Student: The target is an outer membrane protein beta-barrel domain-containing protein from Alphaproteobacteria.

Target sequence: MTGKLALITTVSMLAAGSALAQSSGNWTGFYGGAQIGYADIDTNLSGVNGDGAIGGIILGYDYDLGDWVVGGGFDYDWANIDLSSAATVEKVWRIKARAGYKVNPQGLLYGTAGYADADTDNLGSDNGWFIGAGYEQIVAPNISVGGELLYHEFDDFNSSGVDVDATTLQLRVAYRF

Starting minibinder: DEKMKEKRKFFRALMEAVVESADSEKEREKFKEIVKLMLSFLEIMIEIYKDTDEQNYKTAKMFYEVLEEILEELN

The predicted pose of the binder on its target:
Amino acid sequence: MTGKLALITTVSMLAAGSALAQSSGNWTGFYGGAQIGYADIDTNLSGVNGDGAIGGIILGYDYDLGDWVVGGGFDYDWANIDLSSAATVEKVWRIKARAGYKVNPQGLLYGTAGYADADTDNLGSDNGWFIGAGYEQIVAPNISVGGELLYHEFDDFNSSGVDVDATTLQLRVAYRF
Amino acid sequence: DEKMKEKRKFFRALMEAVVESADSEKEREKFKEIVKLMLSFLEIMIEIYKDTDEQNYKTAKMFYEVLEEILEELN
């Protein structure tokens, strides 16, 4: 849990230090919305894999540094992805950080990484990490749309000896508060 | 104002969707910890924006109020 506190402190200090800065964009603020897409899940066990739809809600906060945007976020996804007959992945949630470059005032090309937790019906839950990239476009004064590609890794899932890798591609739609 | 009421309803709907999806006590406890983390972050944001950014201040306060109510529901 110390990593969680350090992340909060870091984001807070960046926001505090930049609260008085003038910026040329309007990415600073909170957002909330939904995402939907597809997940491809592989394991180190032959024949134990799966794919399927995944989607849920997204929340976050961005701070506009001018040409760059930094932020943090939370995803909560629902899934029903069978890994053969071994398990069903039911939920994935993430605490994430992102940093991106404005390719234009309304378009952000970003990288993201963070903590992931996956819940299954019969193997329990375990945590891992993810890394990825995305693009987000403000398409109306308070609406953005984007796409995000993530690679997740969960080593030795719940002490089962099974390593789980998941790749997700999701469409994201957000209301910018 | 009326626009803030709409924002509050939208944010609450997102949080209720997660609450309704938590099928077990274990899942509910995990979400409670996430909500507590969000509340801690929002306390800081409220102080940062209190006298410097009225829009983000109001939004952070609205989020804080909704999440307090959500935390009560999770108990």

Tutor: Every structure and outcome here is computed, and none has been confirmed by experiment.

Student: What happens when the binder's Phe10 goes to Gln and Ser21 to Phe?

Tutor: Predicted binding is far weaker, with no reliable pose. In helix 1, Phe10 had covered the target's Gly32, Tyr175 and Phe177, while Ser21 sat against its Tyr76 and Trp78. Losing a hydrophobic ring or crowding a small site could each be responsible.

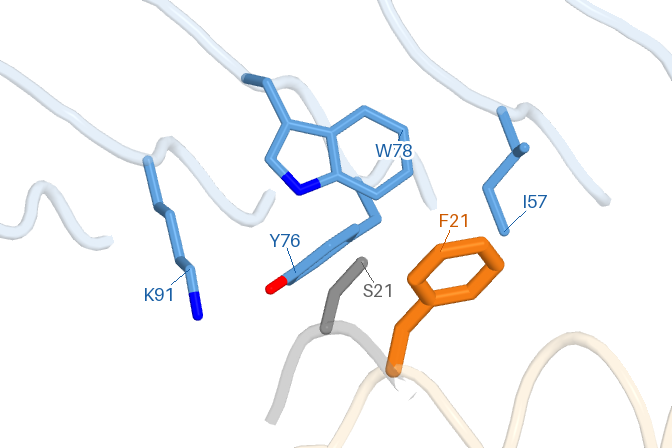
Ser21 to Phe near the target's Tyr76, Trp78 and Lys91, with the old side chain gray, the new one orange and target residues blue. Each close-up shows one of several predicted models, with close polar atoms joined by dashes; a bond that most other predictions lack is treated as absent in the text.

Student: What about Met45 to Leu with Phe63 to Met?

Tutor: Predicted affinity increases, making this the baseline. Leu45 in helix 2 still packs against the target's Phe30 and Tyr61, and Met63 in helix 3 against its Phe30 and Phe177. The binder's Lys30 also gains contact with the target's Trp93. The new shapes may fit these aromatics better, but neither mutation can be credited alone.

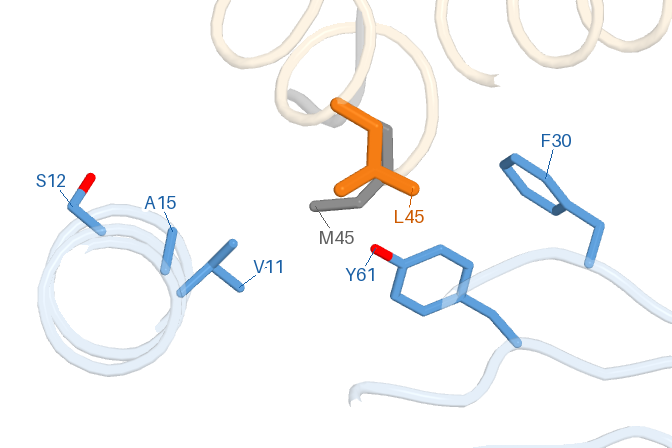
Met45 to Leu beside the target's Phe30 and Tyr61.

Student: Lys7 to Asp, Lys26 to Arg and Glu27 to Arg?

Tutor: These are expected to reduce affinity sharply. Asp7 hydrogen-bonds to the target's Tyr175, both arginines pair with its Asp119, and Arg27 also reaches its Glu90. However, the target's Lys91 loses salt bridges from the binder's Glu27 and Asp23 and a backbone hydrogen bond with Ser21, and now faces a positive charge. That loss plausibly outweighs the gains.

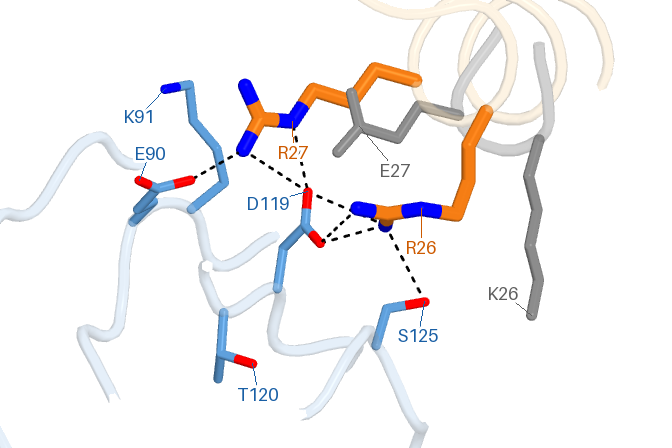
Glu27 to Arg and Lys26 to Arg near the target's Glu90, Lys91, Asp119 and Ser125.

Student: Phe11 to Leu, Ile34 to Leu and Gln55 to Ala?

Tutor: The design underperforms badly in silico and has no dependable placement. Phe11 had rested on the target's Leu59, and Ile34 on its Phe74 and Trp93, while Gln55 was peripheral. Both leucines stay hydrophobic, so shape may matter, though the cause is unresolved.

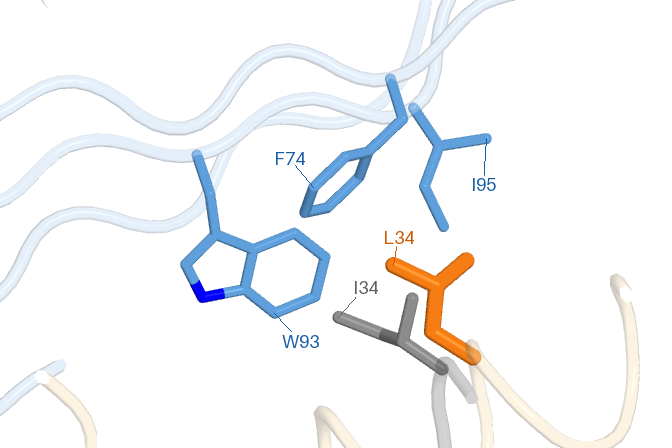
Ile34 to Leu by the target's Phe74, Trp93 and Ile95.

Student: And Ile34 to Phe, Met38 to Gln and Asn56 to Thr?

Tutor: Predicted affinity drops steeply, leaving the pose uncertain. Ile34 and Met38 had shared the target's Phe74, and Asn56 only brushed the target. A bulky ring at 34 might not fit between the target's Phe74 and Trp93, but the other mutations cloud that inference.

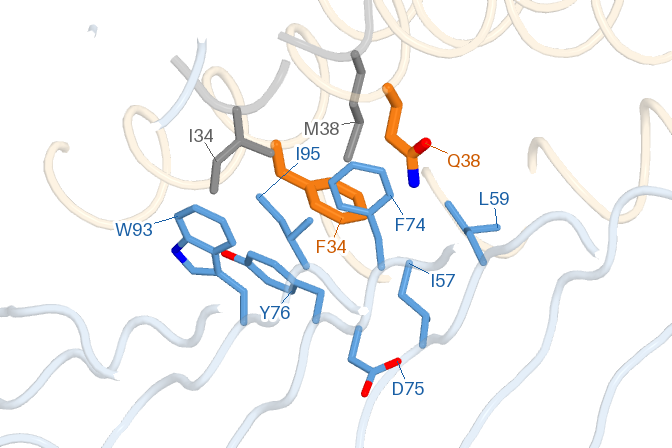
Ile34 to Phe and Met38 to Gln near the target's Leu59, Phe74 and Trp93.

Student: How do Phe10 to Leu, Leu42 to Phe and Tyr49 to Val fare?

Tutor: They are predicted to impair binding severely, and the binder sits differently. Leu10 has no stable contact, position 42 moves from the target's Phe30 to its Val173, and position 49 trades a hydrogen bond with the target's Tyr61 for packing on Tyr175. All three original anchors are gone.

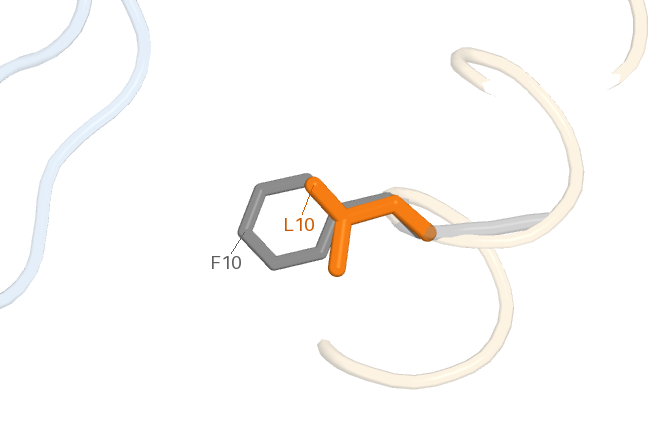
Phe10 to Leu, with the old binder laid onto the new pose and no target residue close enough to draw.

Student: Phe10 to Arg, Phe31 to Leu and Ile44 to Val?

Tutor: Predicted binding is much weaker, and no trustworthy complex emerges. Phe31 had touched the target's Phe74, and Ile44 its Leu7 and Ile8. Arginine at 10 would bring charge to a patch formerly covered by a nonpolar ring, which makes it a suspect.

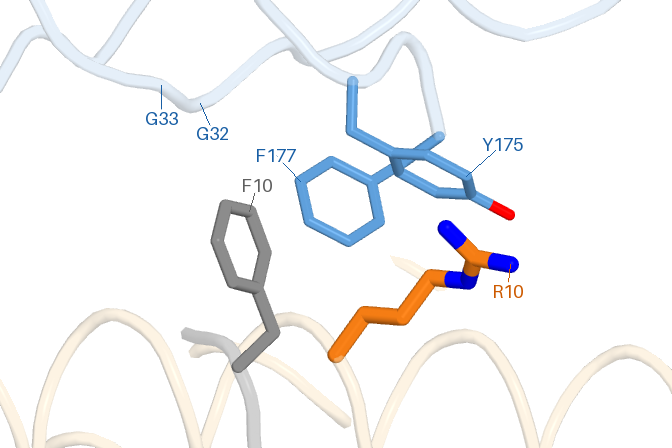
Phe10 to Arg by the target's Gly32, Tyr175 and Phe177.

Student: Suppose Lys7 to Asp and Lys26 to Arg come with Met63 to Lys.

Tutor: Predicted affinity decreases greatly, without a credible pose. Lys7 had lain along the target's Tyr175 and Phe177, and Lys26 hardly engaged. Met63 had packed against the target's Phe30 and Phe177, where burying lysine's charge would probably be costly.

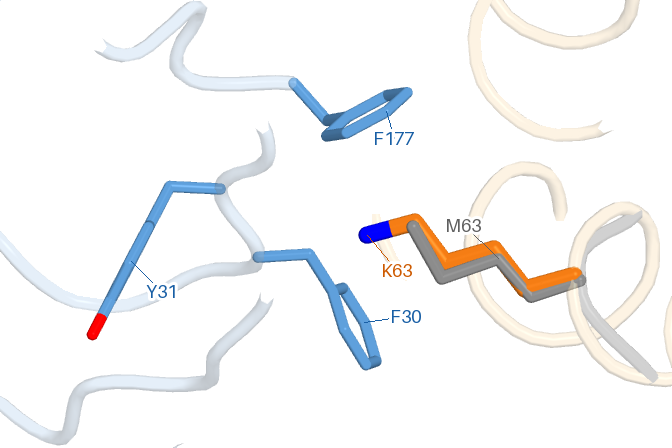
Met63 to Lys, laid onto the earlier design's pose, near the target's Phe30 and Phe177.

Student: Lys7 to Tyr, Ala22 to Leu and Tyr49 to His?

Tutor: This design outperforms the baseline in silico and replaces it. Tyr7 keeps the packing on the target's Tyr175 and Phe177, and Leu22, in a loop, remains marginal. His49 preserves the hydrogen bond to the target's Tyr61 and also packs against it. That may help, although the binder's Ala17 and Ser21 lose some packing, so the contacts explain the gain only partly.

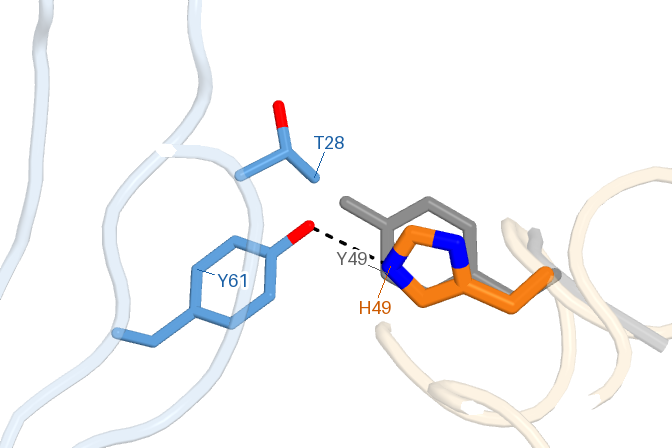
Tyr49 to His near the target's Thr28 and Tyr61, with the old binder laid onto the new pose.

Student: Tyr7 to Asp, Val18 to Ile and Ile34 to Val?

Tutor: Together they are expected to enhance affinity, and all carry forward. Asp7 adds a hydrogen bond to the target's Tyr175, so aspartate is evidently acceptable here despite its earlier appearances. Ile18 retains the target's Ile57 and Tyr76 but leaves Trp78, and the smaller Val34 still reaches its Phe74 and Trp93. The binder's Phe11 also picks up the target's Phe177.

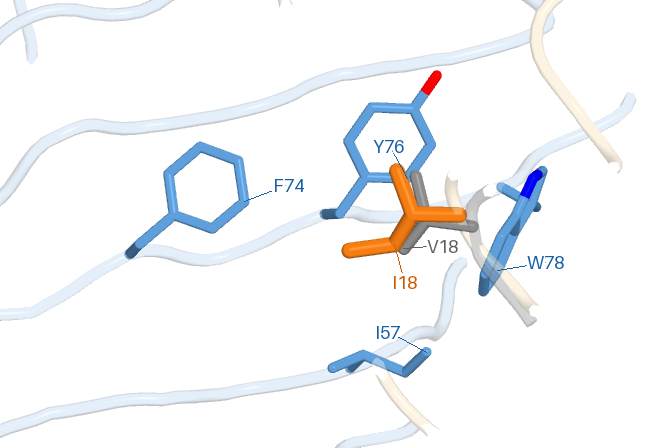
Val18 to Ile among the target's Ile57, Phe74, Tyr76 and Trp78.

Student: Glu20 to Asp, Glu33 to Phe and Tyr64 to His?

Tutor: Predicted binding is about the same, so the baseline stays. None of these positions holds a steady target contact before or after. The binder's Leu37 slips off the target's Ile95 at little apparent cost.

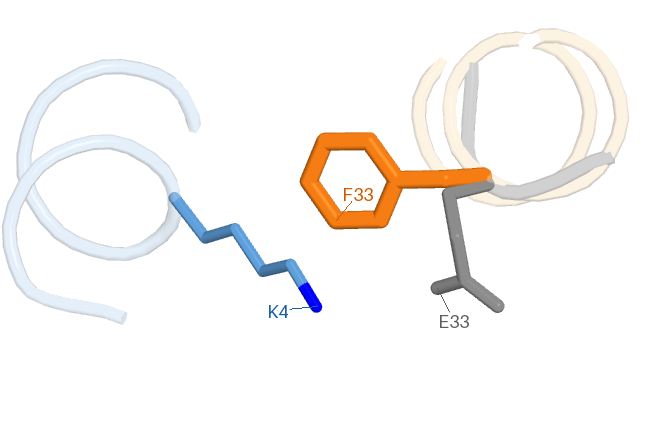
Glu33 to Phe near the target's Lys4, with the old binder laid onto the new pose.

Student: Lys26 to Arg with Phe41 to Leu?

Tutor: Predicted affinity hardly moves, and neither is kept. Position 26 just grazes the target's Ser125 either way. Leu41 gives up the ring's contact with the target's Tyr61, suggesting that this contact is dispensable.

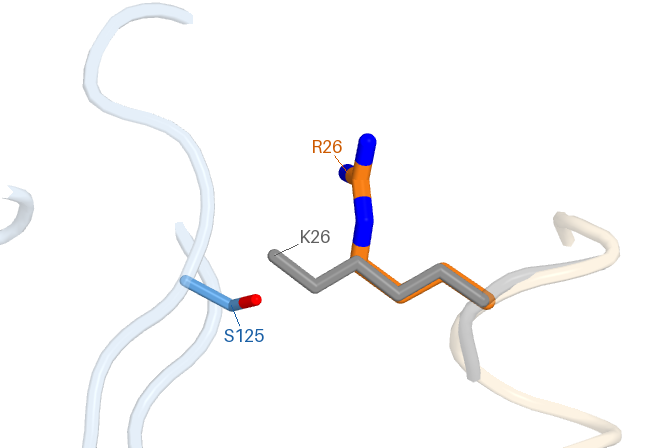
Lys26 to Arg beside the target's Ser125.

Student: Asp7 to Ile, Leu45 to Met and His49 to Ile?

Tutor: Predicted binding is weaker. Ile7 still packs but cannot hydrogen-bond to the target's Tyr175. Ile49 loses the target's Tyr61, and Met45 keeps that residue but lets go of its Phe30. Hydrophobic bulk seems a poor substitute for the two hydrogen bonds, though packing is lost elsewhere too.

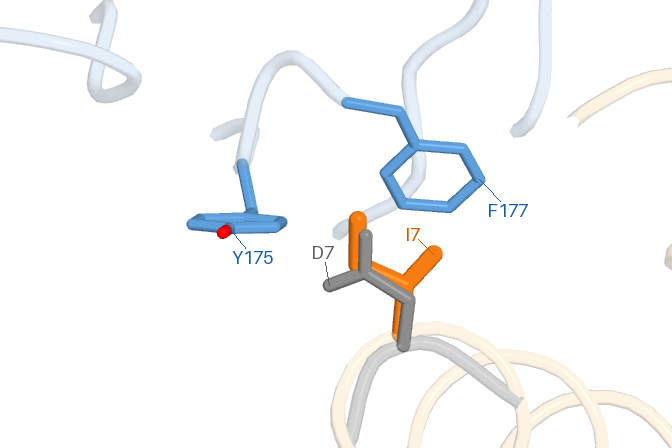
Asp7 to Ile against the target's Tyr175 and Phe177.

Student: Phe10 to Met, Leu22 to Ala and Ala60 to Tyr?

Tutor: The combination is predicted to impair binding greatly. Met10 holds the target's Tyr175 and Phe177 but misses Gly32, where the absence of a side chain leaves room for a ring. Ala22 is marginal, and Tyr60 stays on the target's Phe30 with much more bulk. The binder's Asp23 also loses its salt bridge to the target's Lys91, so the disturbance seems to spread.

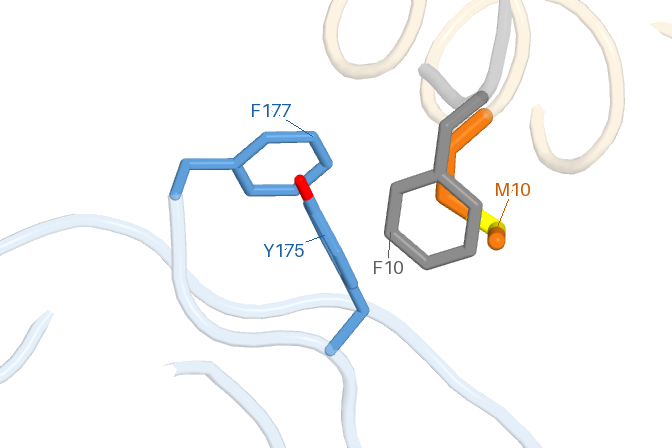
Phe10 to Met by the target's Tyr175 and Phe177, with the old binder laid onto the new pose.

Student: Lys3 to Arg and Phe31 to Leu?

Tutor: The design performs much like the baseline in silico and is set aside. Arg3 only skims the target around Tyr175 and Phe177, and Leu31 loosens contact with its Phe74. That tolerance points toward Arg10 or Val44 in the earlier design containing Leu31.

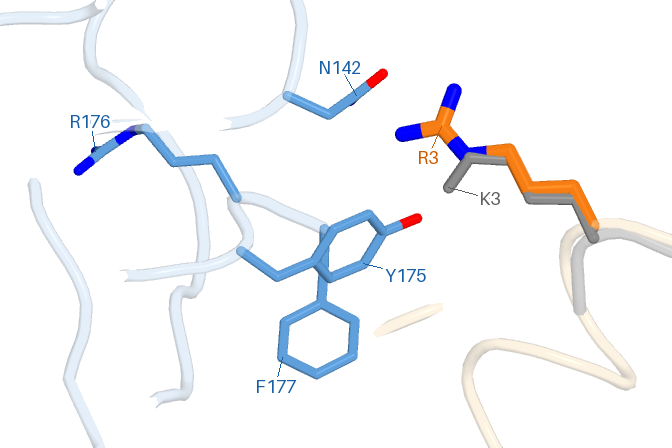
Lys3 to Arg near the target's Asn142, Tyr175, Arg176 and Phe177.

Student: Phe11 to His and Met38 to Asp?

Tutor: Predicted affinity is essentially unchanged, and the baseline stands. His11 keeps the target's Phe177 but leaves its Leu59, which the binder's Leu14 takes up, perhaps compensating. Asp38 loses the target's Phe74, so Met38 appears nonessential.

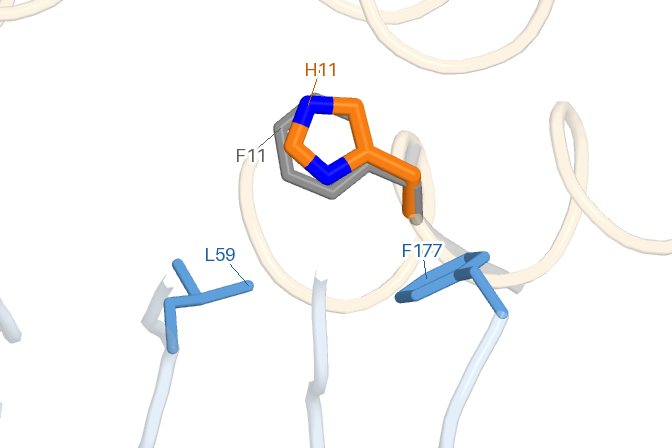
Phe11 to His near the target's Leu59 and Phe177.

Student: Which design comes out best overall?

Tutor: The one carrying Asp7, Ile18, Leu22, Val34, Leu45, His49 and Met63. Its predicted binding is far stronger than the start's, with a confidently modelled interface.

Final sequence: DEKMKEDRKFFRALMEAIVESLDSEKEREKFKEVVKLMLSFLEILIEIHKDTDEQNYKTAKMMYEVLEEILEELN

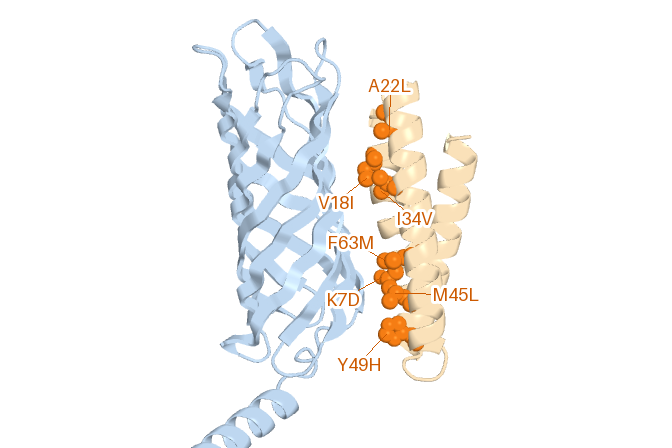
The final complex, with the target pale blue, the binder pale orange and side chains that differ from the start as orange spheres.

Student: What does this target want from a binder?

Tutor: The predictions favor hydrophobic coverage of its strands, with polar partners at the edges. On the binder, that means Phe10 over the target's Gly32, Tyr175 and Phe177, aliphatic residues at 14 and 18 on its Ile57, Val or Ile at 34 on its Phe74 and Trp93, and Leu45 and Met63 around its Phe30. They also favor Asp7 and His49 hydrogen-bonding to the target's Tyr175 and Tyr61, acidic residues at 23 and 27 for its Lys91, and Lys30 for its Asp117 and Asp119.

Binder positions 26, 31, 38 and 41 look more forgiving. The predictions argue against replacing Phe10, putting positive charge at 27 or 63, or adding bulk at 21, 34 or 60, though each warning rests on mutations made in combination.